# Designing a minibinder against RlpA

Arginine is the signature residue of this site, recurring along its strands and crowding its loops. The target is the probable endolytic peptidoglycan transglycosylase RlpA from Myxococcota, possibly just one domain of it, and the binder has 93 residues. All structures and changes in binding here are computed, not measured.

Target sequence: MRGALVIAALMLAACGAQRARSEHASDDTTTTSATPVVLPVSDWRAAYVDRRALRTMEGAASYYHDSLAGRSTASGEPYDPTEYTAANRTLPFGTVLRIVRIDTGRSVIVRVNDRGPFGRRRRLLDLSRAAAEELGMIERGVVRVRAEVLELGD

Starting binder: MKVYRIEVTYEDSSEDDEVIVLRFRVRLETEGEPPETFLAEVQYPKDPSERENVIIEIVNPNGEPADLSSEVLEEIFDRVLEILEELLGVKLR

Computed backbone of the complex, before any changes:
């Protein structure tokens, strides 16, 4: 019934209030991780390039297999590998995210139009092919990303 | 150049069959500004082969956007990972 949950219970009993501390100086004018995205004004993503994050998550991202083109997503839209879209388990459809690849700093703006990924692999996102290409992640397949919520959907 | 300090405090955890969920309080003290508090939630996979799939979320508990630079956010994530590694006795990076 309560399988291997002992670690969490022991951790609560042993640790109580544990903390970690650091002190740093930051340069207010420096953007250190994300590469700026330059987009034509006709691209819907242009409205978001300078938005600040409402929420921020870090996790693993993969991308849709090519054979999924045209399948219905949970939002009712067909998956279009040329659009800048993502799947996430909980964010409202229409949520706009900046996705920053941690190891390279490359970024892309996407909108959430699907649910997932599901199952034992609790990855944060599945990206459209176009978004994955822009992050340069096709050969790697799975990368760690920071996902910044620029606007919640609905 | 602003000076800041980050303090991460473990609060509690819960779990389901696949993940341990750990919650932290993050206090950010920036020179010349009032202190700010954020919440960090970690979904830590129980399966060792899935450890690269750890998810960390930082939220502002008051619902307002957090006006944080990428540098400060990265440091917050690093500090959360550090305390997580210490609590769980693992290495994640």
């Amino acid at each position: 019934m309560r399988g291997a949950l002992v670690i969490a219970a022991l951790m609560l009993a042993a640790c109580g209030a544990q903390r970690a501390r650091s002190e740093h100086a930051s340069d207010d004018t420096t953007t250190t991780s994300a590469t700026p995205v330059v987009l034509p004004v006709s691209d819907w993503r242009a409205a978001y390039v300078d938005r600040r994050a409402l929420r921020t998550m870090e996790g693993a991202a993969s991308y849709y297999h090519d054979s999924l083109a045209g399948r219905s997503t949970a939002s009712g839209e067909p998956y279009d590998p040329t659009e800048y879209t993502a799947a996430n388990r909980t964010l409202p459809f229409g949520t706009v995210l900046r996705i920053v690849r941690i190891d390279t700093g490359r970024s892309v703006i996407v909108r959430v139009n699907d649910r997932g990924p599901f199952g034992r692999r609790r990855r944060l996102l599945d990206l459209s092919r176009a978004a994955a290409e822009e992050l340069g992640m096709i050969e790697r397949g799975v990368v760690r990303v920071r996902a910044e919520v620029l606007e919640l959907g609905d | 150049m602003k000076v800041y300090r980050i303090e991460v405090t473990y609060e509690d955890s819960s779990e389901d069959d696949e993940v341990i969920v750990l919650r932290f309080r993050v206090r950010l003290e920036t020179e010349g500004e009032p202190p700010e508090t954020f919440l960090a939630e970690v979904q830590y996979p129980k399966d060792p082969s899935e450890r690269e799939n750890v998810i960390i979320e930082i939220v502002n508990p008051n619902g307002e956007p957090a006006d944080l630079s990428s540098e400060v956010l990265e440091e917050i994530f690093d500090r959360v990972l550090e305390i997580l590694e210490e609590l769980l006795g693992v290495k994640l990076r």

Each variant is compared with its parent, the best design so far. Substituted residues always belong to the binder, and the residues they contact belong to the target.

## Asparagine in place of Arg5, leucine in place of Ile55, alanine in place of Glu71, leucine in place of Glu74

How do these substitutions alter the interaction? It is predicted to be greatly diminished, with no reliable pose. In the parent, Arg5 and Glu74 form salt bridges with the target's Glu23 and Arg146, Ile55 rests on Leu124, and Glu71 touches Ser26. Neutral replacements cannot keep those bridges, which may explain the decline.

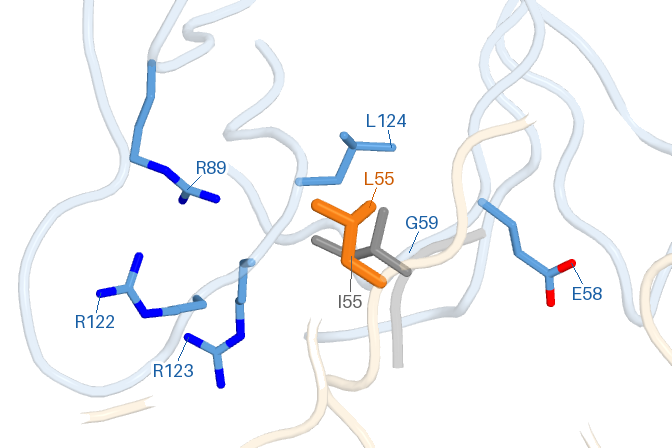
Leucine in place of Ile55 near target Arg122, Arg123 and Leu124, with the old side chain gray, the new one orange and target residues blue. Each close-up shows one of several predicted models, with close polar atoms joined by dashes; the text goes by what most predictions agree on, which may be fewer bonds.

## Proline in place of Arg5, phenylalanine in place of Ile20, threonine in place of Glu86

Is binding stronger or weaker? Weaker, by prediction. Pro5 loses the bridge to target Glu23, and the pose shifts, separating binder Tyr4 from His24 and Ser26. Proline lacks a backbone NH and may disturb the first strand. Positions 20 and 86 make no lasting contact before or after.

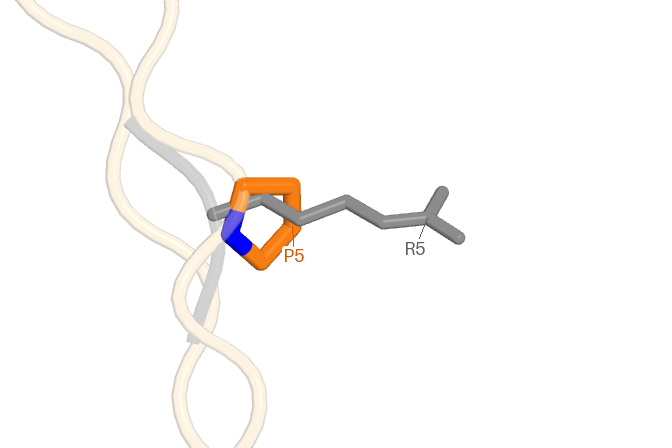
Proline in place of Arg5, with no target residue near enough to draw.

## Glutamine in place of Asn53, alanine in place of Glu75, tyrosine in place of Phe77, aspartate in place of Glu86

Should we expect the binder to improve? No, expect a steep decline, with no trustworthy pose. Alanine cannot reproduce Glu75's hydrogen bonds to target Ser22 and His24, and tyrosine adds a hydroxyl to a ring lying against Thr56, Met57 and Glu58. Either could hurt. Asn53 only grazes the target, and Glu86 has no steady partner.

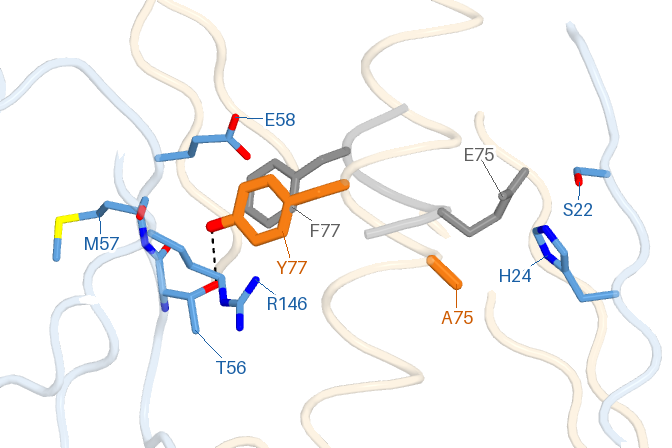
Tyrosine in place of Phe77 and alanine in place of Glu75, with target Ser22, His24, Thr56, Met57 and Glu58.

## Methionine in place of Val3, isoleucine in place of Phe77

What does this pair do to the interaction? It loosens the modelled interaction. Met3 settles against target His24 and Ala25, which valine only brushes, but Ile77 scarcely reaches the strand that phenylalanine covers. Losing the broad ring probably outweighs the gain.

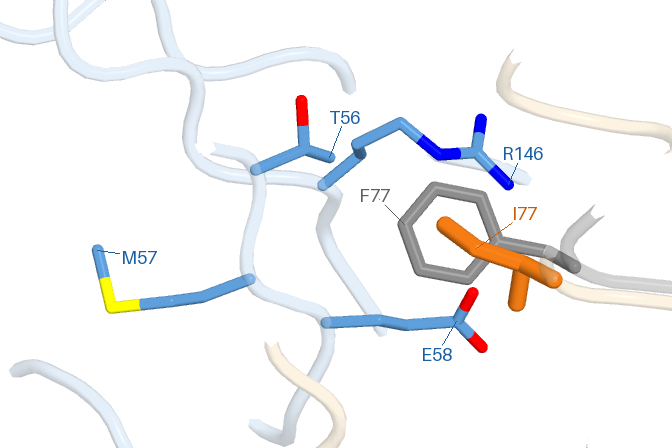
Isoleucine in place of Phe77, beside target Thr56, Met57, Glu58 and Arg146.

## Tyrosine in place of Arg5, glutamate in place of Lys46, lysine in place of Phe77, tyrosine in place of Leu87

Is the effect on affinity positive, negative or null? The predicted effect is strongly negative, and the pose is uncertain. The ring at 77 and the bridging charge at 5 are both gone. Leu87's contact with target Met11 and Gln18 must also accommodate a larger residue, while Lys46 has little contact to lose. No single cause can be separated.

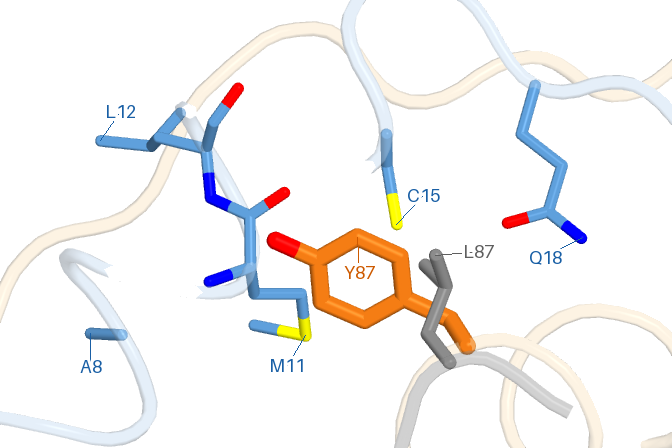
Tyrosine in place of Leu87, near target Met11, Leu12 and Gln18.

## Tryptophan in place of Met1, asparagine in place of Tyr4, aspartate in place of Val8

Are these substitutions enhancing, neutral or detrimental? Detrimental to computed affinity. In the parent, Met1 touches target Ala25 and Ser26, while Tyr4 and Val8 pair through their backbones with His24 and Ala20. In the shifted pose, none of these positions holds a contact. Asparagine and aspartate are poor strand formers, a plausible reason.

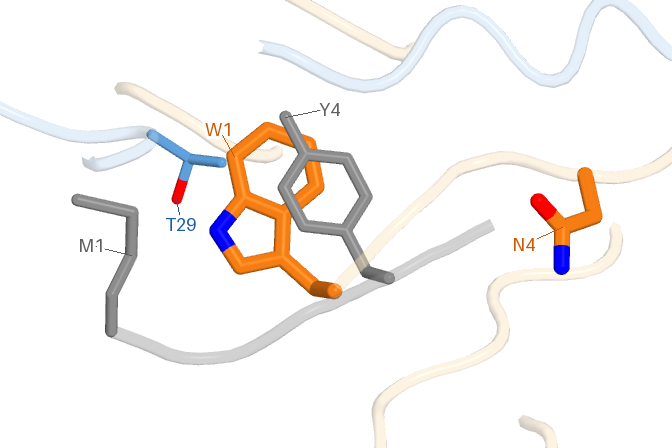
Asparagine in place of Tyr4 and tryptophan in place of Met1, with target Thr29.

## Lysine in place of Glu18, alanine in place of Arg79

How does the interaction change? It is predicted to be much diminished, with no dependable pose. Glu18 lies against target Arg120 and bridges to Arg122, so lysine probably turns attraction into repulsion. Alanine also removes the side chain that touches Ser22, leaving the blame unassigned.

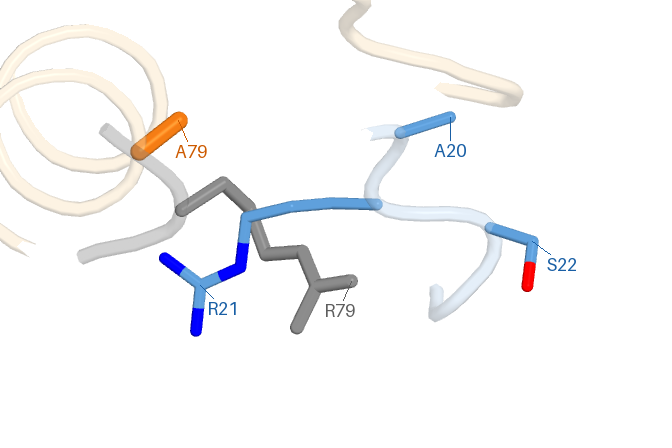
Alanine in place of Arg79, near target Ala20, Arg21 and Ser22.

## Leucine in place of Val8, leucine in place of Thr9, tyrosine in place of Asp12, histidine in place of Ile56

Does this variant bind more strongly or more weakly? Far more weakly in the prediction, which finds no convincing pose. Val8 and Ile56 make backbone hydrogen bonds to target Ala20 and Glu58, while Thr9 and Asp12 contribute little contact. Such bonds need no particular side chain, so the contacts leave this result unexplained.

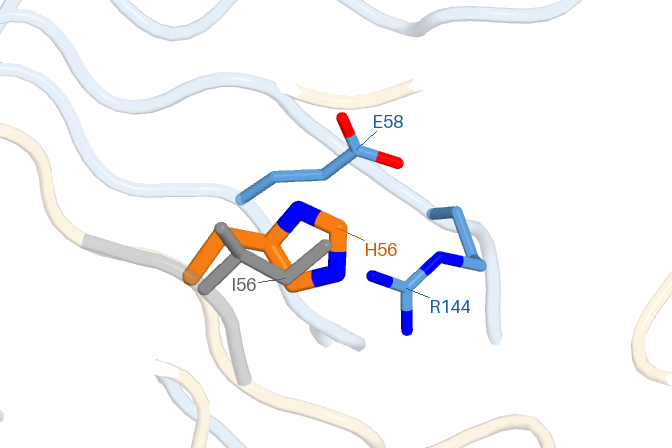
Histidine in place of Ile56, beside target Glu58 and Arg144.

## Glutamate in place of Gln43, isoleucine in place of Ala66

Should we expect an improvement? Yes, improvement is expected. Gln43 only skims target Arg89 and Arg122, whereas the negatively charged Glu43 forms salt bridges with both. In the loop, Ile66 turns a glancing contact into a backbone hydrogen bond with Ala53. Together these apparently outweigh bridges lost from binder Arg5 and Asp16 as the pose shifts. This variant becomes the parent.

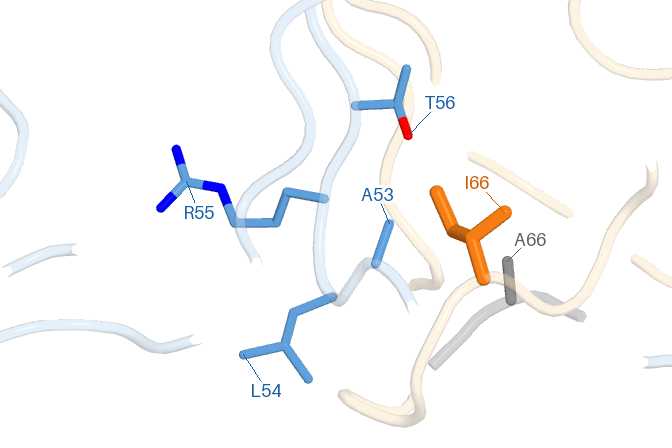
Isoleucine in place of Ala66, alongside target Ala53, Leu54 and Arg55.

## Lysine in place of Ile56, leucine in place of Ile58, lysine in place of Val59

What happens to the interaction? It is predicted to loosen sharply, leaving no credible pose. All three sit on the binder's fourth strand, where 56 and 58 pair with target Glu58 and Thr56, and Val59 leans on Arg55. Lysine at 59 would bring like charges together, one possible cost.

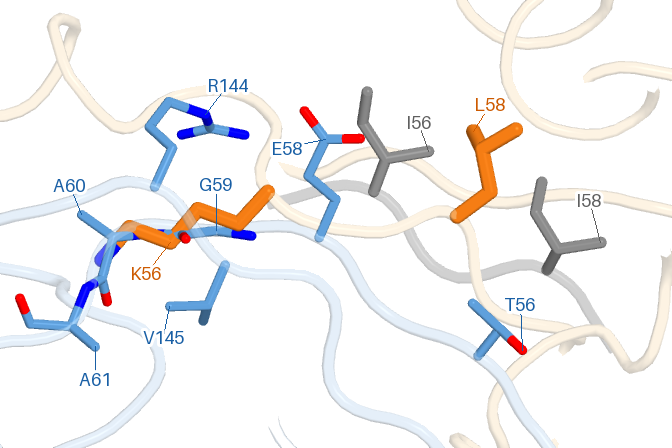
Lysine in place of Ile56 and leucine in place of Ile58, with target Thr56, Glu58 and Arg144.

## Lysine in place of Ile56, leucine in place of Ile58, isoleucine in place of Leu73

Is the effect on affinity positive, negative or null? Positive, as modelled. Lys56 keeps the backbone pairing and adds packing and a salt bridge with target Glu58, despite nearby Arg144. Leu58 still pairs with Thr56, which helix position 73 only grazes with either residue. The pose shifts, and binder Asp16 regains Arg122, though Glu18 and Glu74 lose their bridges.

The previous variant shares both strand substitutions, so the difference lies in keeping Val59, adding Ile73, or both. All three substitutions carry forward.

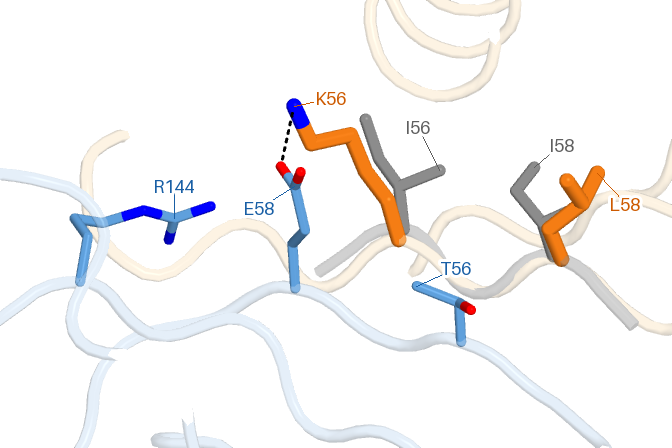
Lysine in place of Ile56 and leucine in place of Ile58, facing target Thr56, Glu58 and Arg144.

## Isoleucine in place of Val54, lysine in place of Val59

Is this pair enhancing, neutral or detrimental? Detrimental to predicted affinity. Ile54 retains the backbone hydrogen bond to target Arg144. Lys59 still lies against Arg55, but now with positive charges close together, and binder Asp16 loses Arg122 as the pose moves. Repulsion in this arrangement is a reasonable suspect.

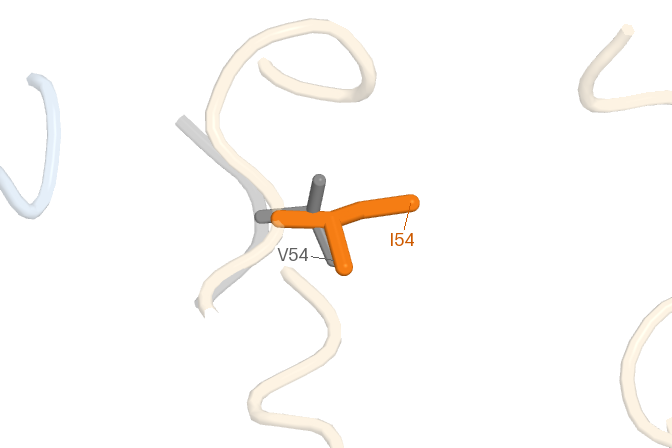
Isoleucine in place of Val54, with no target residue within drawing range.

## Lysine in place of Arg5, threonine in place of Val19, lysine in place of Ile55

How is the interaction altered? It is predicted to be greatly diminished, and no pose is secure. Val19 and Ile55 supply nonpolar surfaces against target Arg122 and Leu124. Threonine adds polarity there, and lysine brings positive charge toward an arginine-rich loop, both likely poor fits. Position 5, near target Arg21 in the parent, stays positive.

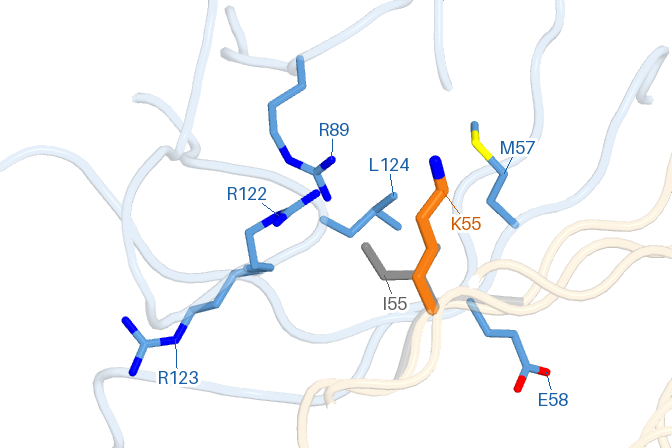
Lysine in place of Ile55, near target Arg89, Arg122, Arg123 and Leu124.

## Phenylalanine in place of Ile20, tyrosine in place of Leu58, aspartate in place of Glu71

Is binding stronger or weaker? Much weaker, by prediction. Tyr58 keeps the backbone pairing with target Thr56, but the pose shifts: binder Ile66 leaves Leu54 and Arg55, and Asp67 loses its bridge to Arg52. Neither Phe20 nor Asp71 holds a contact, though Glu71's unfavorable approach to target Asp28 disappears. The bulkier rings may displace the binder's loop indirectly.

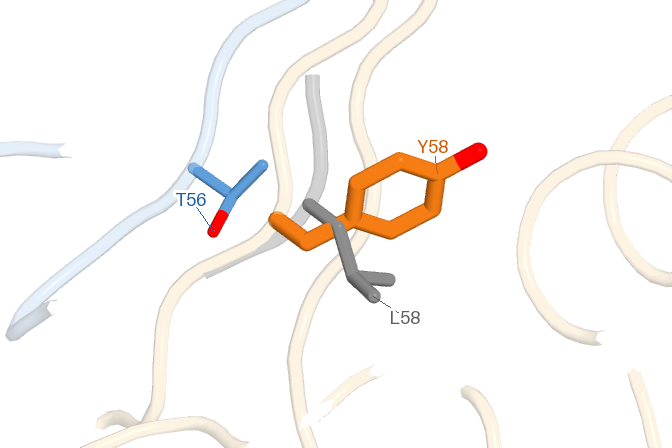
Tyrosine in place of Leu58, beside target Thr56.

## Glutamate in place of Ser14, isoleucine in place of Val54, isoleucine in place of Glu57, lysine in place of Val59

Should we expect this binder to improve? Yes, the prediction improves. Ile57 gives up glutamate's salt bridge with target Arg55 and instead packs against it as well as Met57. Ile54 keeps its bond to Arg144, and Glu14 has no steady contact. In the shifted pose, Lys59 rests on Arg55 without the close approach of charges.

Ile54 and Lys59 are predicted to hurt as a pair, so Ile57, Glu14 or both must change the balance. Isoleucine, which favors strands and covers nonpolar surface, is the likelier contributor. This variant becomes the parent.

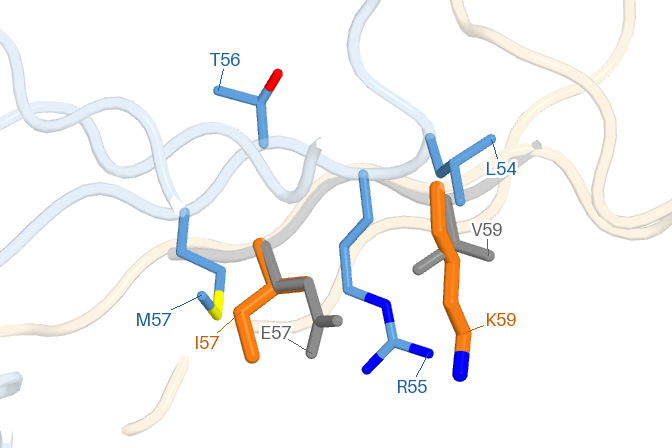
Isoleucine in place of Glu57 and lysine in place of Val59, against target Arg55, Thr56 and Met57.

## Methionine in place of Glu43, phenylalanine in place of Glu50, asparagine in place of Glu52

What do these substitutions do to the interaction? They are predicted to loosen it severely, with no reliable pose. Methionine cannot keep Glu43's bridges to target Arg89 and Arg122. Glu50 only brushes Arg120 and Arg121, and Glu52 makes a backbone hydrogen bond with Arg144. Removing so much negative charge beside these arginines probably explains the decline.

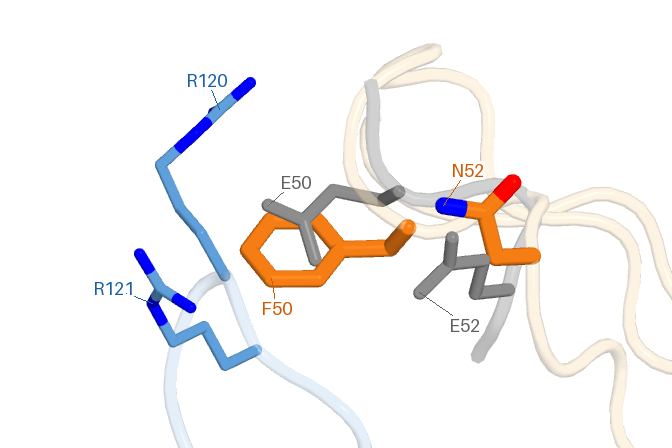
Phenylalanine in place of Glu50 and asparagine in place of Glu52, near target Arg120 and Arg121.

## What the target wants

The best design carries Glu14, Glu43, Ile54, Lys56, Ile57, Leu58, Lys59, Ile66 and Ile73. Its predicted binding is far better than the starting binder's, and its modelled interface is confident.

Final binder: MKVYRIEVTYEDSEEDDEVIVLRFRVRLETEGEPPETFLAEVEYPKDPSERENIIKILKNPNGEPIDLSSEVIEEIFDRVLEILEELLGVKLR

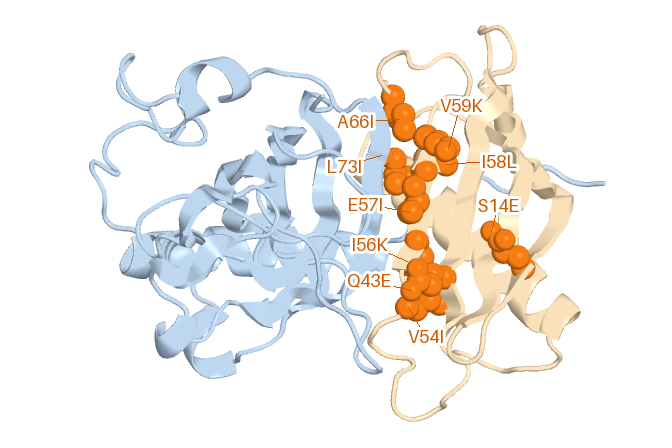
The final complex, with the target pale blue, the binder pale orange and side chains that differ from the start as orange spheres.

The predictions favor a binder strand paired with target Thr56 and Glu58, extended by backbone hydrogen bonds from Ile66 to Ala53 and from positions 52 and 54 to Arg144. Along that strand, they favor lysine at 56 facing Glu58 and isoleucine at 57 covering Arg55 and Met57. Nonpolar binder residues supply further packing: Val19 on Arg122, Ile55 on Leu124, Ile66 on Leu54 and Phe77 on Glu58.

They also favor acidic side chains facing the arginines: binder Asp16, Glu18 and Glu43 for Arg122, Glu43 also for Arg89, Asp47 for Arg120, and Asp67 for Arg52. The starting contacts with the target's N-terminal stretch do not persist in the final interface.

The predictions disfavor variants that strip those acids, put lysine at 18 or 55, replace Phe77 or put tyrosine at 58, and they tolerate Lys59 only in some company. Since every variant combines substitutions, each of these preferences remains an inference.